# Side-chain replacements in a minibinder against a GGDEF domain

The target is a GGDEF domain-containing protein from Burkholderiales. Its site spans a set of strands, their adjoining loops and a neighboring helix, and mixes hydrophobic side chains with acidic ones.

Target sequence: MALCERNNDELCALFIDLDGFKAVNDTLGHAAGDQLLREVSQRIAKACRTSDICSRLGGDEFAVALIHSSLEQSRVFATRLVELISQPYFLDGHRAEVSASIGVSHFPGTATDVDTLLRKADQAMYGAKAAGKRRVRTAI

Starting binder, 73 residues: PSFIEQIEQEIFRRARVPKIKLSEEELREIIRDAVAEKGPEDPDEGAELAFMAVIDRAMRNWYRRRKRLGWRR

Backbone model:
Amino acid sequence: MALCERNNDELCALFIDLDGFKAVNDTLGHAAGDQLLREVSQRIAKACRTSDICSRLGGDEFAVALIHSSLEQSRVFATRLVELISQPYFLDGHRAEVSASIGVSHFPGTATDVDTLLRKADQAMYGAKAAGKRRVRTAI
Amino acid sequence: PSFIEQIEQEIFRRARVPKIKLSEEELREIIRDAVAEKGPEDPDEGAELAFMAVIDRAMRNWYRRRKRLGWRR
């Protein structure tokens, strides 16, 4: 009997790190930084579907899990998130901008356990930062 | 099996395929909380909601472990 593969057993993890968040805190203060994080959270949540998992992990780091999503679908979604997060913010009368570096990993394509899936998304996110930020990298 | 037990069986099955480092006790807690909060109408809906909660917990646990151990890029 062939191993049964369930339809929609794909899972992607996105790890998101904000580019330029420290400068907002340093320039406009921690209250402005906290407001920025709330607005980023709102933009991410608004882009997510009801079946998507959106989490703020801590500080300026966020995660999204896309259940029943292919790697290509998730890369497209991540690219849209970079664009949405990059739109201007108005924090207590001051204009601010941040961008995002996003890593994407895929089960079962790039990982077969959750720990590896998350590690590879984290590594891809760091690769996006190293490549110049404000971009998406997919894990291999 | 009961409504909740059907959801538990499905989650235990799904948690093995992408191996998830959570105990059976922790999985049951997550399942019951998700079902109580969302009020699913059938076990299939319940399983999807519970799996979402399981994945969220796994991401948070992984992040905490990364911070505690000092893993840096």

All structures and outcomes here come from computation, not measurement. Each trial replaces binder residues in the template, the best design so far, and is compared with it.

## Trial 1: R66→L

R66→L is expected to hurt binding badly. In the template, this helix 3 arginine forms salt bridges with target E61 and D122. Leucine cannot pair with either carboxylate, which probably explains why no reliable complex is predicted.

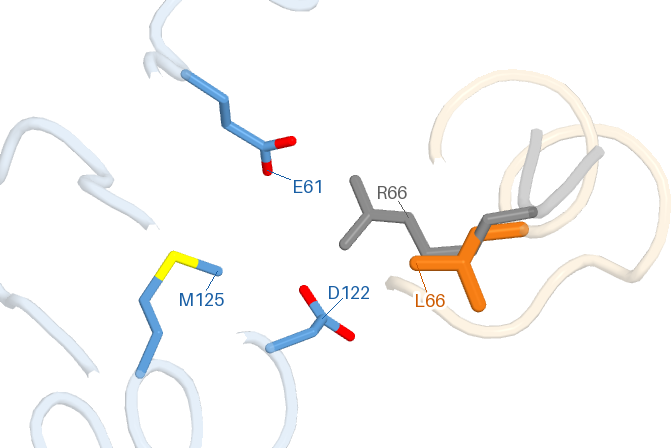
R66→L near target E61, D122 and M125, with the old side chain gray, the new one orange and target residues blue. Only one of the repeated predictions is pictured each time, with dashes for its possible hydrogen bonds; the text counts only contacts that most of the models share.

## Trial 2: I20→F/E48→M/M59→S

I20→F/E48→M/M59→S scores far below the template. Originally, loop residue I20 touches target V114, E48 hydrogen-bonds to target H68, and M59 lies against target I53, A63, A65 and L118. Serine is too small and polar to cover that hydrophobic patch, though any of the replacements could account for the uncertain placement of this variant.

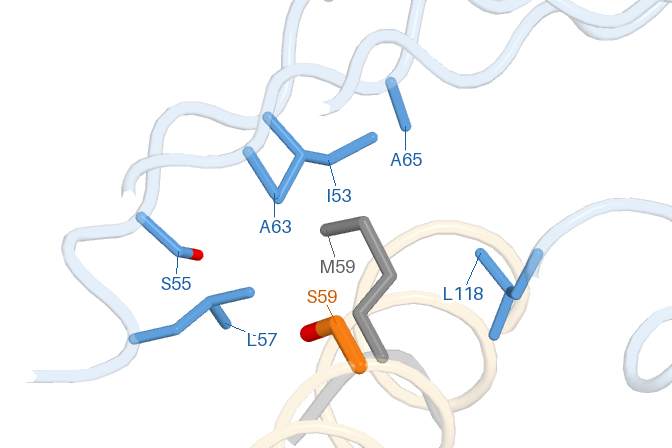
M59→S overlaid on the template pose, near target I53, A63, A65 and L118.

## Trial 3: R14→L/M52→L/Y63→S

Predicted binding is sharply reduced by R14→L/M52→L/Y63→S. Binder position 14 loses only a marginal contact, while L52 keeps target S51 and I53 and adds I67. Binder Y63, on helix 3, covers target L57, G58 and E61 and hydrogen-bonds to E61, whereas serine reaches only L57. Losing the ring is the likeliest cost.

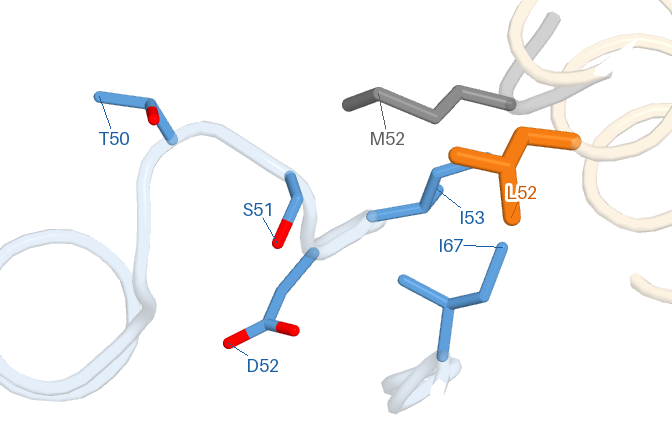
M52→L beside target S51, I53 and I67.

## Trial 4: R13→E/W62→D

R13→E/W62→D is strongly disfavored by the calculation, which settles on no dependable pose. Binder R13 has no lasting target contact, but W62 on helix 3 rests against target F15, D115, L118, R119 and D122. Aspartate plausibly both empties this space and brings negative charge near two target acids.

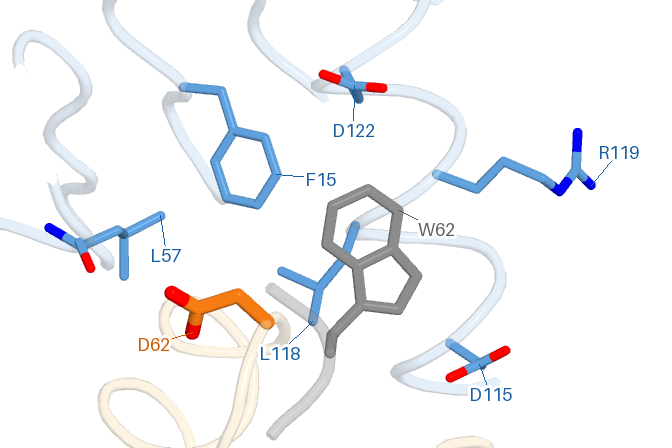
W62→D overlaid on the template pose, among target F15, D115, L118, R119 and D122.

## Trial 5: V17→T/E48→Y

V17→T/E48→Y is expected to be a much weaker binder, and its position on the target is unresolved. Threonine puts a hydroxyl where binder V17, on helix 1, meets the ring of target F107. Tyrosine replaces the glutamate that hydrogen-bonds to target H68. Either change could be responsible.

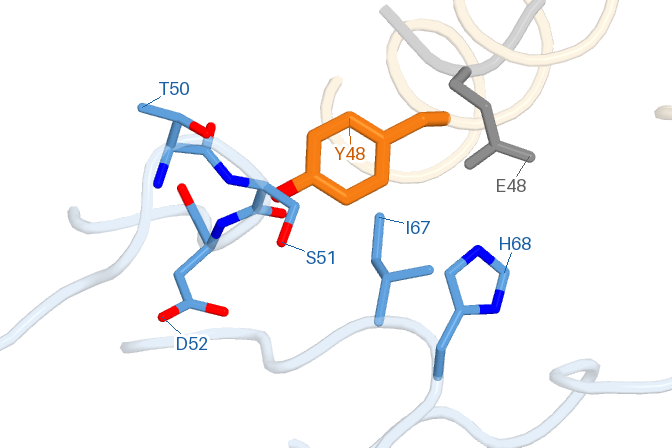
E48→Y overlaid on the template pose, near target S51, I67 and H68.

## Trial 6: V17→L/K21→E/Y63→D

V17→L/K21→E/Y63→D scores far lower, again without a trustworthy pose. Leucine enlarges the side chain facing target F107. Glutamate reverses the charge that pairs binder K21 with target D115, and aspartate replaces the ring beside target E61. Repulsion from this acidic surface is a reasonable suspect.

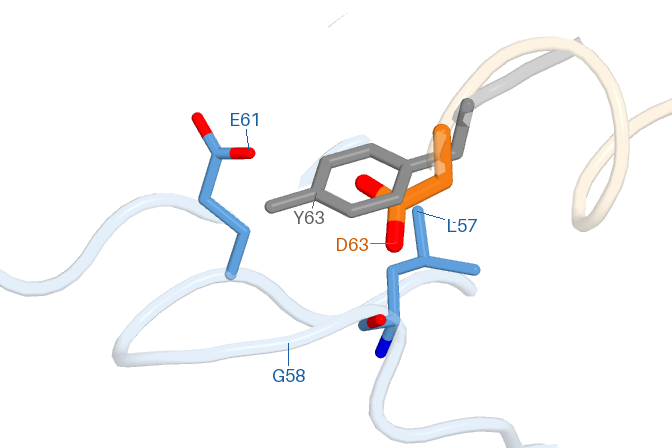
Y63→D overlaid on the template pose, beside target L57, G58 and E61.

## Trial 7: E10→D/K19→N

Predicted binding is improved by E10→D/K19→N. Binder position 10 stays clear of the target, and N19 merely grazes target D113, where the lysine lay more closely. The backbone hydrogen bond to target V114 passes from binder residue 19 to P18, and binder R14 gains a salt bridge with target D9. The benefit may be indirect, through a resettling of the end of helix 1. This variant becomes the template.

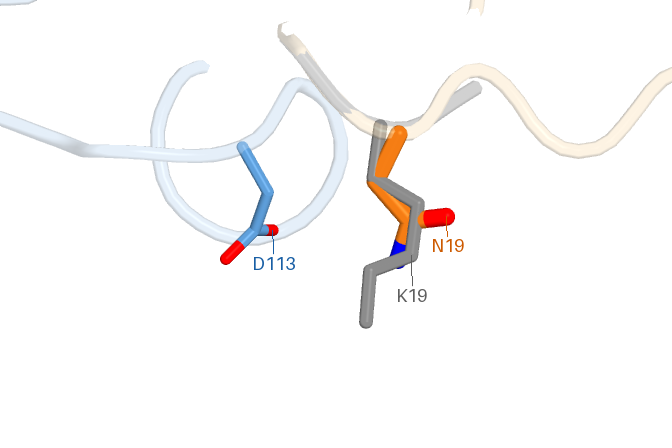
K19→N next to target D113.

## Trial 8: P18→K

P18→K is expected to help. Like proline, lysine touches target F107 and V114 and makes the backbone hydrogen bond to V114. It also reaches target L11, hydrogen-bonds to the backbone of target D9 and takes over the D9 salt bridge from binder R14. Its long, amine-tipped chain seems to suit a hydrophobic patch with an acidic rim. K18 is carried forward.

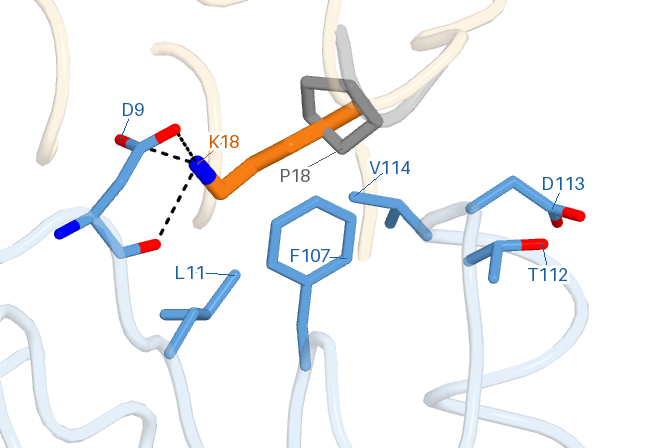
P18→K among target D9, L11, F107 and V114.

## Trial 9: D44→Q/R72→H

D44→Q/R72→H leaves predicted binding essentially unchanged. Neither residue at binder position 44 engages the target. Histidine gives up only the faint contacts of binder R72 with target E61, D122 and Y126, so both positions appear peripheral. The template stays.

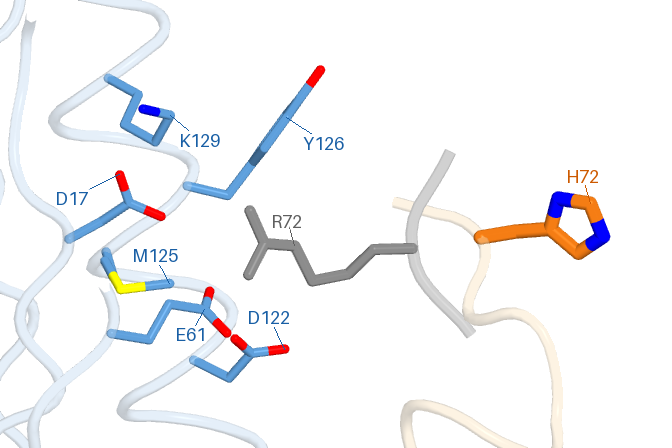
R72→H near target E61, D122 and Y126.

## Trial 10: R14→W/R66→H

R14→W/R66→H is heavily disfavored by the calculation. Binder W14 finds no stable contact, and H66 only brushes target D115, abandoning the salt bridges to E61 and D122. The binder shifts, and its K18 loses target L11 and the D9 backbone. As with leucine, position 66 probably misses the reach and charge of arginine.

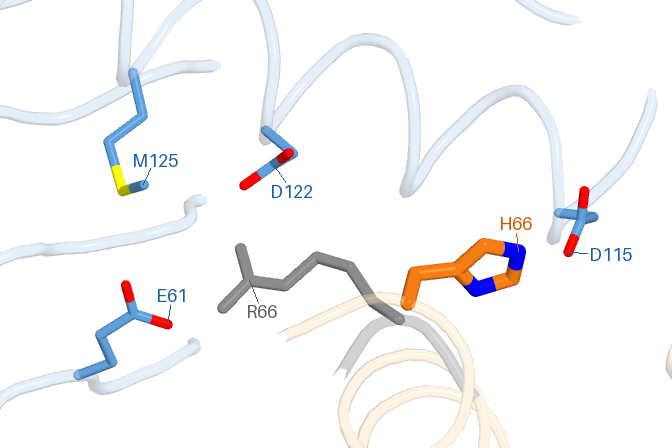
R66→H near target E61, D115 and D122.

## Trial 11: M59→N/Y63→R/R72→E

M59→N/Y63→R/R72→E is expected to weaken binding greatly, and no convincing complex emerges. Asparagine puts a polar group where methionine meets target I53 and L118, arginine removes the ring against target L57, and glutamate adds an acid near target E61 and D122. Their effects cannot be separated.

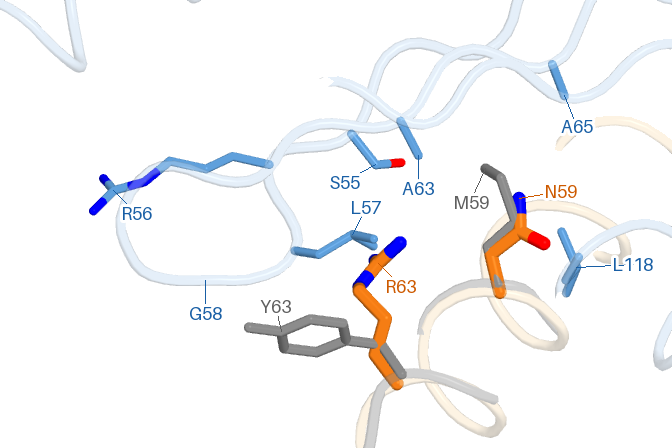
M59→N and Y63→R overlaid on the template pose, near target L57, G58, A63 and L118.

## Trial 12: N19→H/I20→L/E48→L

N19→H/I20→L/E48→L scores far below the template. Binder H19 sits closer against target D113 and hydrogen-bonds to the T112 backbone, while L20 retains target V114. Binder L48 trades the hydrogen bond to target H68 for contact with S51. These modest changes do not explain so large a drop.

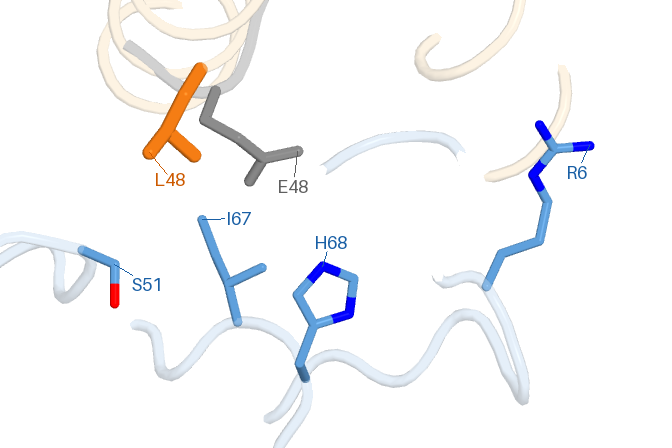
E48→L near target S51 and H68.

## Trial 13: R60→H

R60→H is about neutral for predicted binding. The arginine, on helix 3, hydrogen-bonds to the backbone of target R56, while histidine instead leans on target L57. The exchange appears even, and the template keeps R60.

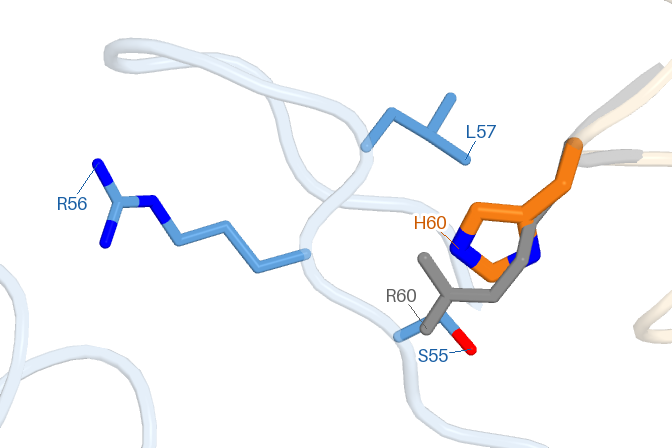
R60→H beside target S55, R56 and L57.

## Trial 14: I55→L/M59→R

Predicted binding falls steeply with I55→L/M59→R. Binder L55 extends its contacts from target I53 to L11 and I67. Binder R59 hydrogen-bonds to target S55 and touches L57 and L118, but leaves I53, A63 and A65. Nearby, binder F51 and D56 lose contacts. A charged group likely fits this hydrophobic patch poorly and disturbs the seating of helix 3.

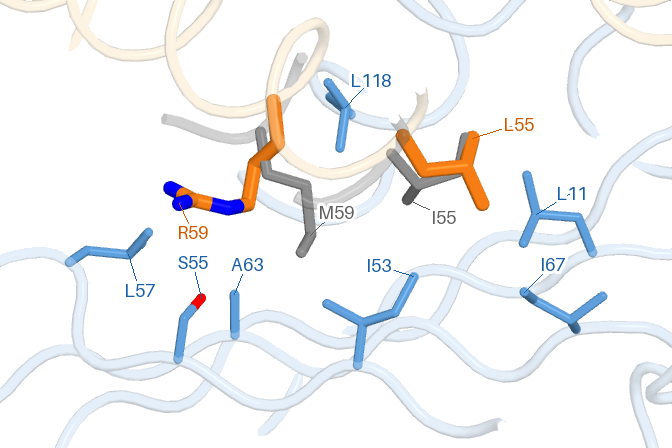
M59→R and I55→L against target L11, I53, S55, A63 and L118.

## Trial 15: K18→Y/R60→H/W62→Y

K18→Y/R60→H/W62→Y is favored by the calculation. Binder Y18 swaps the salt bridge with target D9 for packing against it, while keeping both hydrogen bonds and the hydrophobic contacts. Binder H60 touches target L57 and now hydrogen-bonds to S55. Binder Y62 loses target D115 but retains F15, L118, R119 and D122, adding a hydrogen bond to D122.

Elsewhere, the hydrogen bonds from binder E48 to target H68 and binder Y63 to target E61 disappear. Since R60→H alone is neutral, the tyrosines may supply the gain by combining ring packing with a polar tip, though neither is tested singly. All three replacements enter the template.

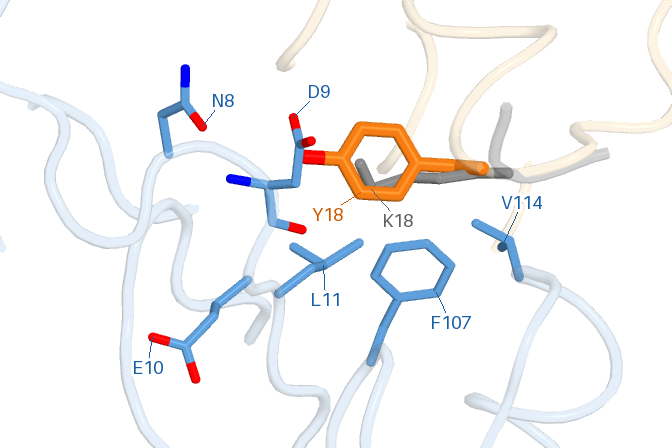
K18→Y among target D9, L11, F107 and V114.

## Trial 16: V17→R

V17→R scores about level with the template. Valine touches target D9 and F107, and arginine keeps F107 while forming a salt bridge with D9. The added charge pair brings no clear advantage, perhaps because it costs both partners some hydration. V17 stays.

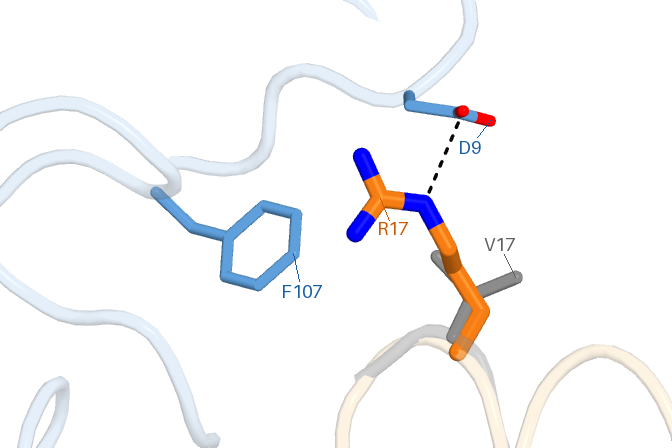
V17→R beside target D9 and F107.

## Trial 17: I20→G/D56→E/H60→L

I20→G/D56→E/H60→L is expected to be a far weaker binder. Glycine removes the side chain resting on target V114. Binder E56 and L60 still touch the target around I53 and L57, but both lose the hydrogen bonds to target S55. The pose moves, pulling binder V17 off target F107 and Y18 off target D9. Lost packing and lost hydrogen bonds may both contribute.

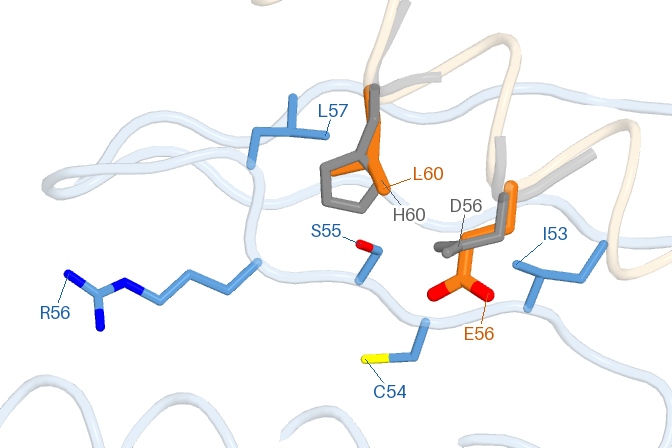
H60→L and D56→E along target I53, S55 and L57.

## The overall best design

The best design comes from trial 15 and differs from the start by E10→D/P18→Y/K19→N/R60→H/W62→Y. It scores far above the starting binder, and its interface is predicted with confidence.

Final sequence: PSFIEQIEQDIFRRARVYNIKLSEEELREIIRDAVAEKGPEDPDEGAELAFMAVIDRAMHNYYRRRKRLGWRR

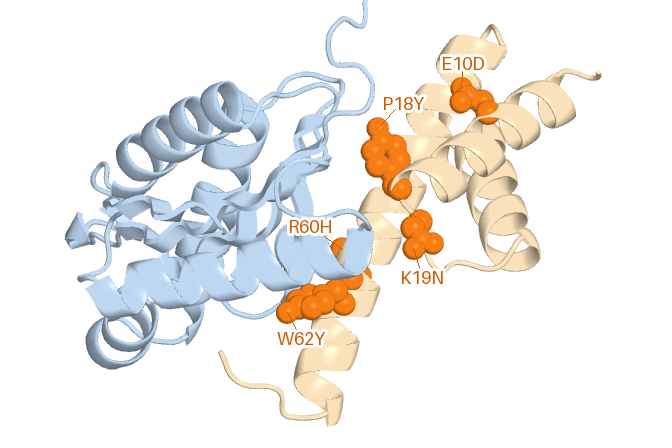
The final complex, with the target pale blue, the binder pale orange and side chains that differ from the start as orange spheres.

## What this target wants from a binder

The predictions favor a helix 3 that pairs hydrophobic packing with well-placed polar groups. Binder M59 covers target I53, A63 and L118, with F51, M52 and I55 extending the contact across target I53 and I67. Aromatic rings suit binder position 62, against target F15 and L118, and position 63, against target L57. Binder D56 and H60 hydrogen-bond to target S55, while R65 and R66 pair with target D115, E61 and D122.

At the end of helix 1, the predictions favor lysine or tyrosine at binder position 18, long enough to span target L11, F107 and V114 and hydrogen-bond to the D9 backbone. Binder I20 adds packing on target V114, and position 17 accepts valine or arginine.

The clearest change to avoid is losing binder R66, since leucine there is strongly disfavored on its own. Polar or charged residues at binder position 59, aspartate at 62 and non-aromatic residues at 63 also fare poorly in the predictions, although each is tested only alongside other replacements.